# Designing a nanobody against an Actinomycetes DUF2267 protein

The target is a DUF2267 domain-containing protein from Actinomycetes.

Target sequence: MKYDEFMTKVGGRADVSLETADALTAATLQTLAERISGGEATQLAKYLPEELRPHLTGAEELAQRFDSQAFVRRVAERAGTEPERAATGIRAVFATLREETPREELKDVLTQLPKDYSSLVGAKP

Starting nanobody, numbered sequentially along the chain: QVQLVESGGGLVQAGGSLRLSCAASRSDFPILFMGWYRQAPGKQRELVADIASSGRTTYADSVKGRFTIARDNAKNTAYLQMNSLKPEDTAVYYCNAVLDTFLLEELWGQGTQVTVSS

Predicted complex (target, then binder):
Amino acid sequence: MKYDEFMTKVGGRADVSLETADALTAATLQTLAERISGGEATQLAKYLPEELRPHLTGAEELAQRFDSQAFVRRVAERAGTEPERAATGIRAVFATLREETPREELKDVLTQLPKDYSSLVGAKP
Amino acid sequence: QVQLVESGGGLVQAGGSLRLSCAASRSDFPILFMGWYRQAPGKQRELVADIASSGRTTYADSVKGRFTIARDNAKNTAYLQMNSLKPEDTAVYYCNAVLDTFLLEELWGQGTQVTVSS
Repeated sequence: MKYDEFMTKVGGRADVSLETADALTAATLQTLAERISGGEATQLAKYLPEELRPHLTGAEELAQRFDSQAFVRRVAERAGTEPERAATGIRAVFATLREETPREELKDVLTQLPKDYSSLVGAKP
Repeated sequence: QVQLVESGGGLVQAGGSLRLSCAASRSDFPILFMGWYRQAPGKQRELVADIASSGRTTYADSVKGRFTIARDNAKNTAYLQMNSLKPEDTAVYYCNAVLDTFLLEELWGQGTQVTVSS
């Protein structure tokens, strides 16, 4: 998927401008890079548009442990936005990632996240 | 419970065609992936074709150019058009679906026999 197509999908899903979609995407990917192992972040980056890959490949090798509320707060701070918009943006980014990521790689990423992340990274139960 | 309803299959001569269908009976969740795996006697189950809700497809090398997978998201149904069938394609074909949930729950069909005679 090309960068412009990715941003159009995120922007449409989050009902935000392309500029805001880019900021939310960058913040989400950077925060994800902190939460999952560097190995998984590197593998996931292969399925992103080239312009977005640096957000994942600059991560530390060891994952940090934090819950979904902390994830939302970190994204909100990085993107300069309210937590509710950050949560909506996170859901939009993950929805777009799920479409583009092969099933085995997606499974590898999701197994590193605790169950409280379910509302951010999957369909509502 | 979500169930996969399979149809199609049967006996066909080499060079012939078959079309498989797989419909989810109902789902409280979107279906992220649908596809077919096949298993010949004495062999491991292998991926044949897979299609994401986005329309992105993946094919085993052995079927590229001969098989086409498609899906109708409104009906939660996938179709596998199998052309230029060979005796090597003889197997039980299993529909597979992955729910768009955090656990990526998988569903499997009962299997459909496809037999290609020379």

All structures and changes in binding described here are predictions, not measurements.

## Variant 1

What follows from two mutations in the binder's CDR2, S to G at position 54 and R to I at position 56? The variant is predicted to bind better and becomes the incumbent.

S54 rests against target E99, whereas G54 forms a backbone-to-backbone hydrogen bond with it. I56 gives up the arginine's salt bridge to target E100 but still touches that residue and adds P102, whose ring suits a nonpolar neighbor. Binder F33 and V98 also gain contacts. A closer fit may outweigh the lost charge pair, though neither mutation can be credited alone.

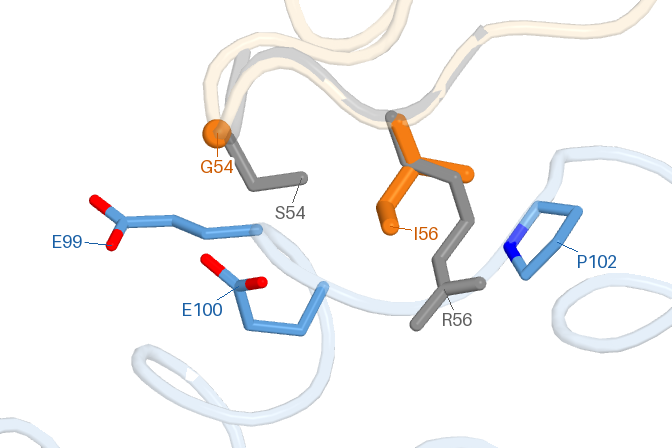
S to G at position 54 and R to I at position 56 near target E99, E100 and P102, with old side chains gray, new ones orange and target residues blue. Each close-up shows one of several predicted models, with close polar atoms joined by dashes; the discussion ignores those that don't recur across predictions.

## Variant 2

How does the binder respond to F to W at position 33 in CDR1, with D to F at position 100 in CDR3? It is predicted to bind far worse, and no reliable complex emerges.

In the incumbent, F33 lies against target P102, R103 and L106, while D100 forms a salt bridge with target R98. Tryptophan may be too bulky, and phenylalanine cannot pair with a charge; either could be responsible.

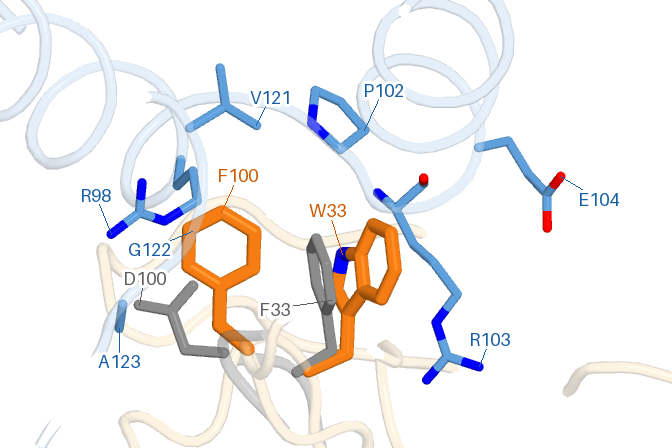
F to W at position 33 and D to F at position 100, laid onto the earlier pose near target R98, P102, R103 and A123.

## Variant 3

What does L to V at position 104 in CDR3 do? This mutation is computed to be strongly unfavorable, leaving the binder's placement uncertain.

Binder L104 reaches K107 and L110 in a target helix. Valine is also nonpolar, but it is shorter and branches next to the backbone, so it may fall short or fit the loop poorly.

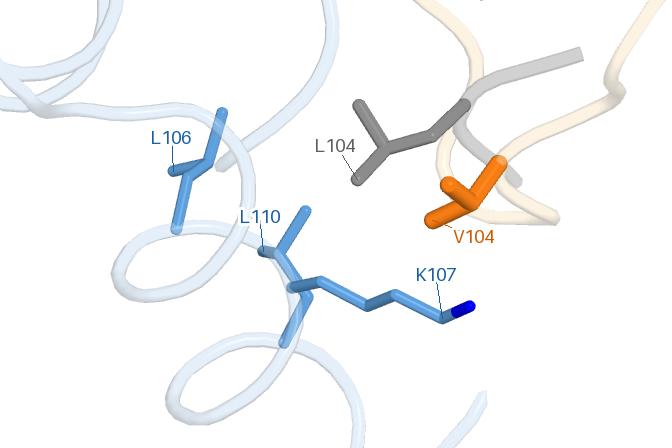
L to V at position 104, with target L106, K107 and L110.

## Variant 4

What is the effect of F to Y at position 33? The variant is predicted to bind far better and takes over as the incumbent.

The ring keeps its contacts with target P102, R103 and L106, and the tyrosine adds a hydrogen bond to the backbone of target T101. The likely lesson is that a hydroxyl can satisfy a backbone group without sacrificing packing. Elsewhere, binder P30 meets target A123 and binder F102 meets Y117, while binder D100 loses its packing against R98 but keeps the salt bridge.

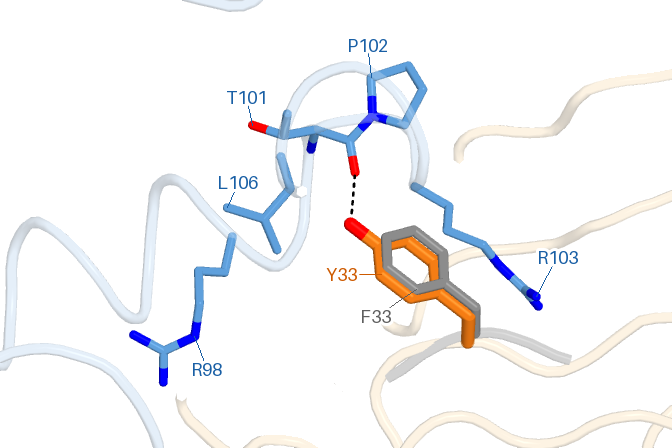
F to Y at position 33, with target T101, P102, R103 and L106.

## Variant 5

How does S to N at position 53 in CDR2 fare? It is computed to be very unfavorable.

Both residues only graze target E99, so local contacts do not explain the result. The losses lie elsewhere: binder P30 leaves target A123, binder F102 leaves P114, and binder E106 loses its salt bridge to R103.

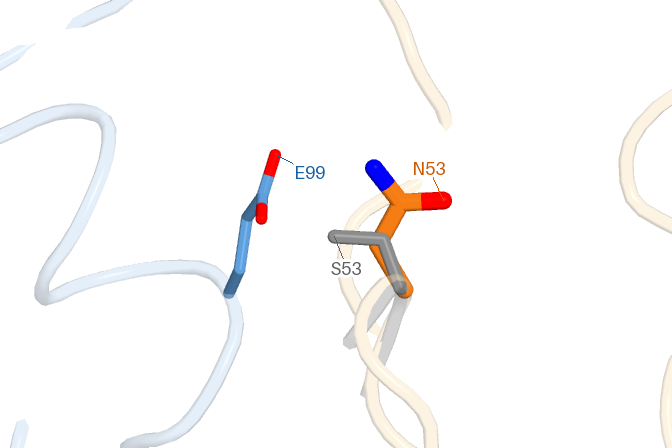
S to N at position 53, beside target E99.

## Variant 6

What happens with D to P at position 50 in CDR2 and N to F at position 96 in CDR3? The pair is predicted to bind much worse, and the complex cannot be modelled with confidence.

Both original residues engage target R103, D50 through a salt bridge and N96 through a hydrogen bond. Neither replacement can do the same. Proline may also distort the strand, and phenylalanine may crowd the arginine.

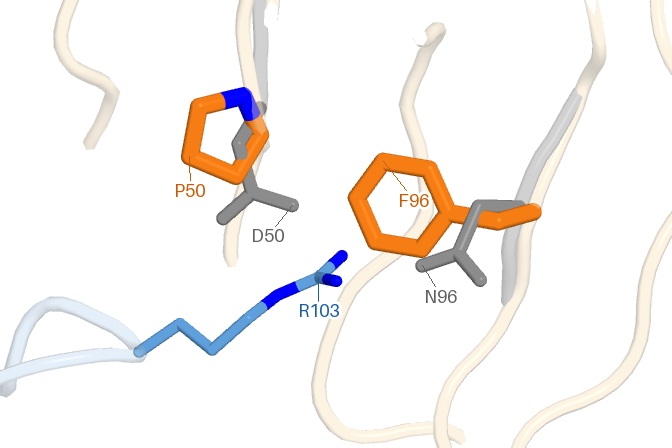
D to P at position 50 and N to F at position 96, laid onto the earlier pose beside target R103.

## Variant 7

Where does A to V at position 52 in CDR2 lead? The variant is predicted to bind worse than the incumbent.

A52 only brushes target E99 and T101, while V52 presses against E99. Binder F29 gains target K124 and Y33 gains a hydrogen bond to the R103 backbone, but binder I56 loses P102 and binder L104 loses L106. The branched side chain may nudge the binder out of its fit.

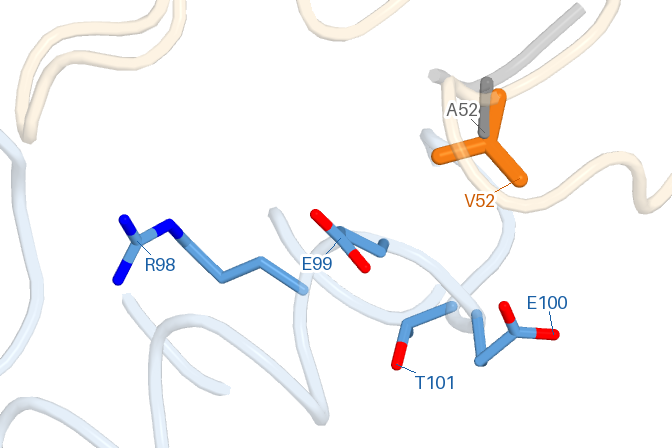
A to V at position 52, with target R98, E99, E100 and T101.

## Variant 8

What comes of G to R at position 54 together with F to Q at position 102 in CDR3? The combination is computed to be unfavorable.

R54 keeps the backbone bond to target E99 and adds salt bridges with target E5 and E100, but approaches the like-charged K9. Binder F102 had spread over target L110, L113, P114, K115, Y117, S118 and V121; Q102 instead hydrogen-bonds to the S119 and A123 backbones. The pose shifts, and binder F29 and P30 lose their contacts with the target's tail. The new polar bonds apparently do not repay these losses.

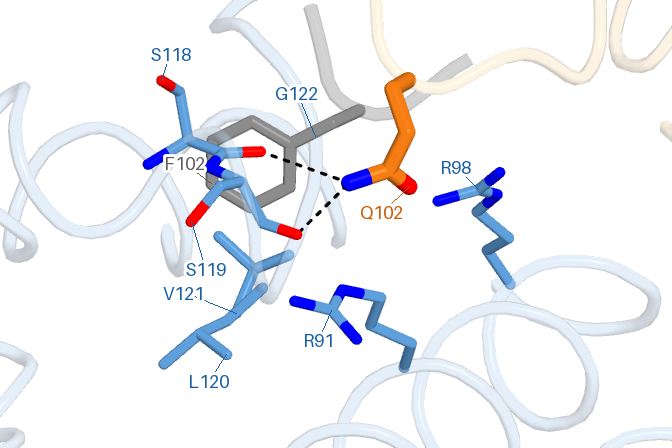
F to Q at position 102, with the old binder laid onto the new pose near target S118, S119, L120 and V121.

## Variant 9

How do S to L at position 53 and L to I at position 104 perform together? The variant is predicted to bind far worse.

L53 makes fuller contact with target E99 than serine does, but the pose moves. I104 sits by target G122 and A123 instead of L106, K107 and L110, and binder F29 and P30 again leave the tail. Isoleucine shares valine's early branch, which may be a liability here, although position 53 is also sensitive on its own.

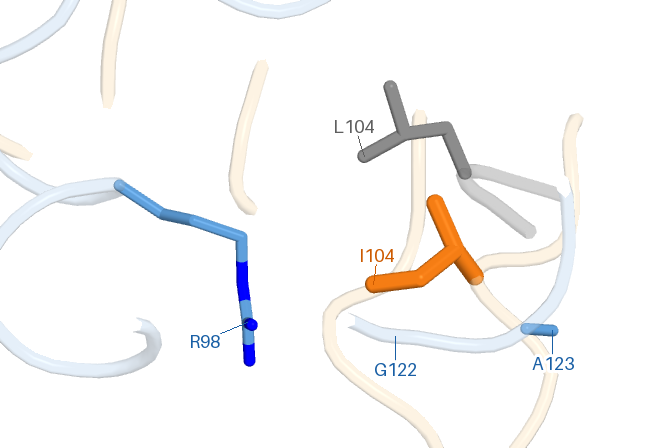
L to I at position 104, with the old binder laid onto the new pose near target R98, G122 and A123.

## Variant 10

What results from A to S at position 52 and N to I at position 96? The pair is computed to be favorable, and both mutations pass into the new incumbent.

S52 hydrogen-bonds to the backbone of target E99, which alanine's methyl group cannot do. I96 gives up the asparagine's hydrogen bond to target R103 and scarcely reaches it. Binder D50 also loses its salt bridge to R103, while binder E106 settles against that arginine. Those lost bonds therefore seem dispensable in this setting.

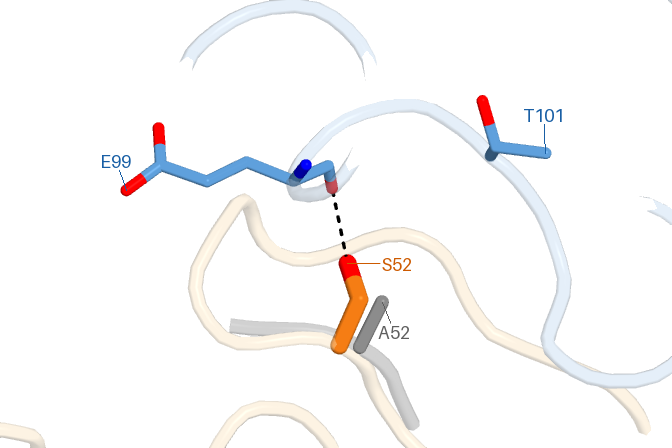
A to S at position 52, with target E99 and T101.

## Variant 11

What is the outcome of Y to F at position 33 with S to P at position 53? This variant is predicted to bind worse.

F33 retains the ring contacts with target P102, R103 and L106 but loses the bond to the T101 backbone. P53 leans on target E99, and framework Y37 of the binder loses its hydrogen bond to R103. The result agrees with variant 4 on the hydroxyl's value, though proline may share the blame.

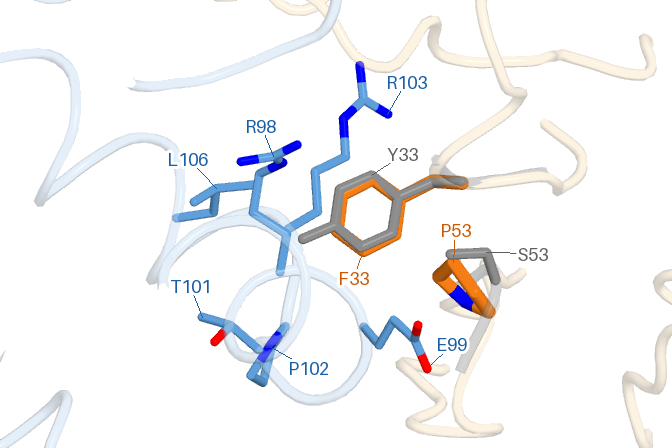
Y to F at position 33 and S to P at position 53, with target E99, T101, P102, R103 and L106.

## Variant 12

How does CDR3 take D to G at position 100 and F to Y at position 102? The change is computed to be strongly unfavorable.

G100 keeps the backbone bond to target A123, but a hydrogen bond from its backbone replaces the salt bridge to target R98. Y102 bonds to the backbones of target L113 and K115 while losing packing against L110, L113 and Y117. The lost charge, a floppier loop or a displaced ring could each contribute.

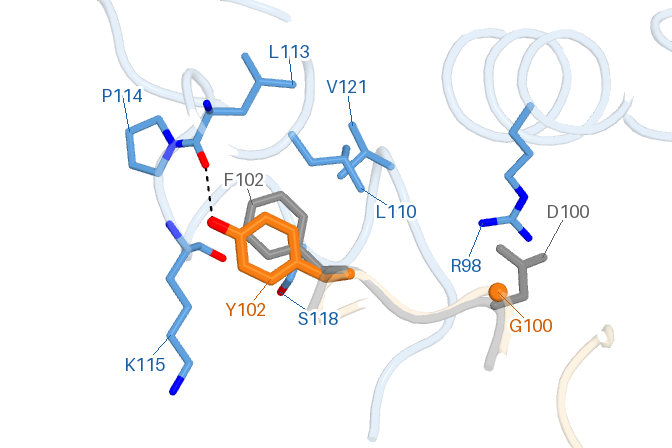
D to G at position 100 and F to Y at position 102, with target R98, L110, L113, P114 and K115.

## Variant 13

What about F to Q at position 102 combined with L to Q at position 104? Predicted binding is essentially unchanged, and the incumbent stays.

Q102 covers less of the target, touching Y117, S118 and V121, but hydrogen-bonds to the backbones of L113, P114 and S118. Q104 keeps target K107 and loses L106 and L110, while binder Y37 loses its bond to R103. Backbone bonds plausibly offset the lost packing, so these positions need not be strictly nonpolar.

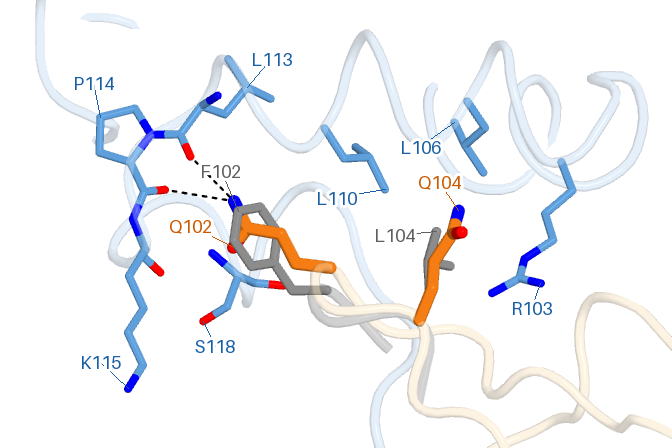
F to Q at position 102 and L to Q at position 104, with target L106, L110, L113, P114 and S118.

## Variant 14

How does the design fare with G to H at position 54 and L to F at position 104? It is predicted to bind much worse, with no dependable binding arrangement.

In the incumbent, G54 lightly touches target E99 and E100, and L104 fits against target L106, K107 and L110. Each mutation introduces a rigid ring that may not fit, and their effects cannot be separated.

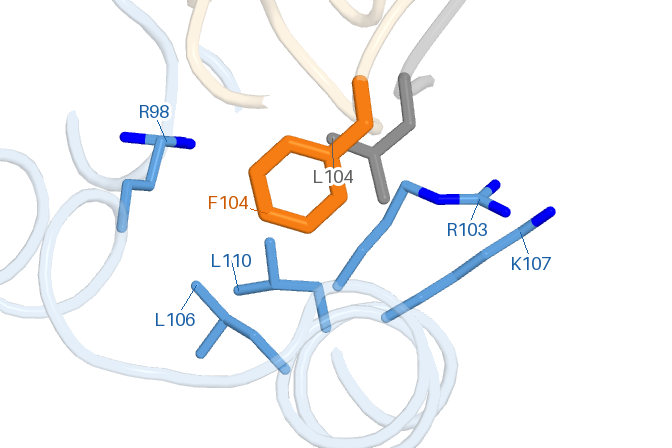
L to F at position 104, with target R103, L106, K107 and L110.

## Variant 15

What do D to F at position 50 and S to Q at position 52 bring? Together they are computed to be highly unfavorable.

D50 has only marginal contact with target R103, and S52 bonds to the E99 backbone. The variant docks differently: F50 meets target T8, while Q52 bonds to the G11 and V16 backbones and touches G12 and D15. The larger side chains may not fit the original site.

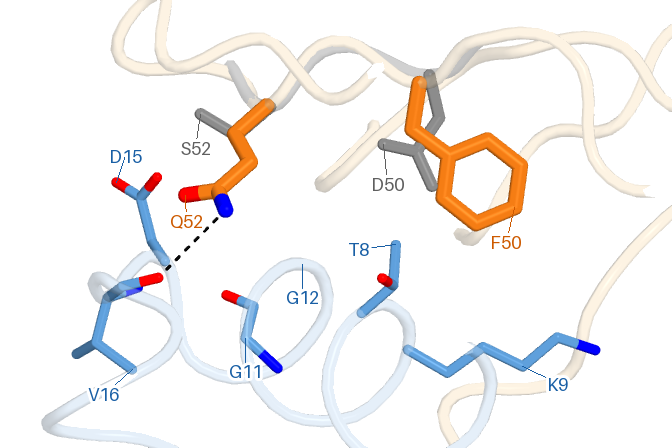
D to F at position 50 and S to Q at position 52, with the old binder laid onto the new pose near target T8, G11, G12, D15 and V16.

## Variant 16

What follows from S to R at position 52 and I to M at position 96? The variant is predicted to bind far worse and yields no trustworthy pose.

I96 hardly contacts target R103, whereas S52 holds the backbone of target E99. Arginine could in principle pair with nearby glutamates, but is probably too long for this spot. A contribution from methionine remains possible.

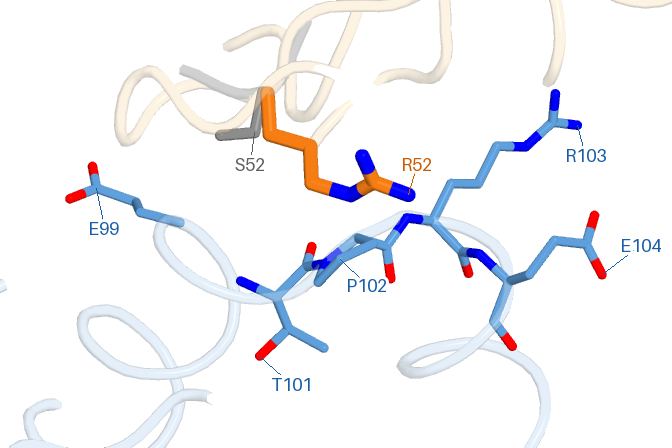
S to R at position 52, laid onto the earlier pose near target E99, T101, P102 and R103.

## Variant 17

What does S to A at position 52 do alone? The mutation is computed to be unfavorable.

The hydrogen bond to the target's E99 backbone disappears, leaving only faint contact, and binder I56 picks up target Y47. With I96 held constant, this comparison isolates the benefit of serine's hydroxyl; the separate value of I96 remains unknown.

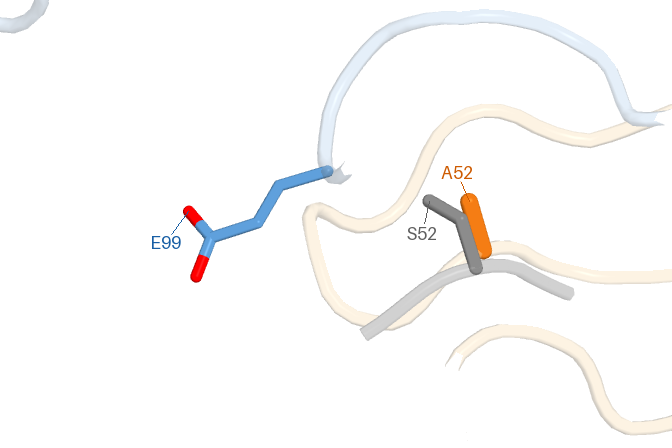
S to A at position 52, beside target E99.

## The resulting design

The best design is variant 10, carrying Y33, S52, G54, I56 and I96. It has a confidently modelled interface and is predicted to bind far better than the starting nanobody.

Final sequence: QVQLVESGGGLVQAGGSLRLSCAASRSDFPILYMGWYRQAPGKQRELVADISSGGITTYADSVKGRFTIARDNAKNTAYLQMNSLKPEDTAVYYCIAVLDTFLLEELWGQGTQVTVSS

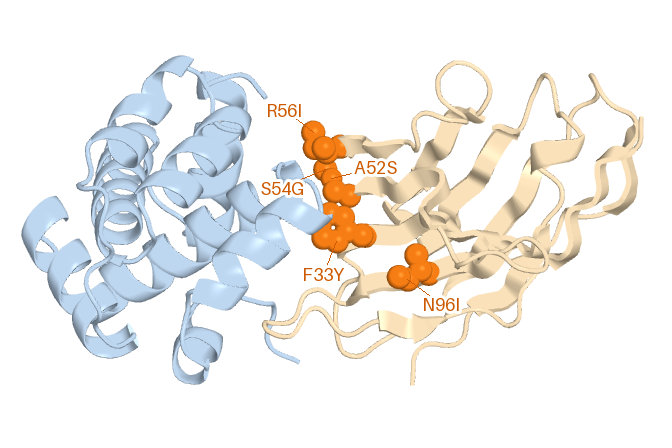
The whole final complex, with the target pale blue, the binder pale orange and side chains that differ from the start as orange spheres.

## What this target wants from a binder

The predictions favor hydroxyls that reach the target's backbone: tyrosine at binder position 33 for T101, its ring against P102, R103 and L106, and serine at 52 for E99. Nearby, they favor keeping serine at 53 and pairing glycine at 54 with isoleucine at 56, which covers target E100 and P102.

In CDR3, the favored design keeps aspartate at 100 for target R98, phenylalanine at 102 across the patch from L110 to V121, and leucine at 104 against L106, K107 and L110. Glutamines at 102 and 104 together are tolerated. Binder Y37 and E106 give target R103 its polar partners, while binder L32 rests on R98 and F29 and P30 hold the tail.

The predictions argue against valine at 104, valine at 52 and asparagine at 53. Less certainly, because these come with other mutations, they discourage bulk at 50, 52 and 54, tryptophan at 33, isoleucine or phenylalanine at 104, and removing the charge at 100.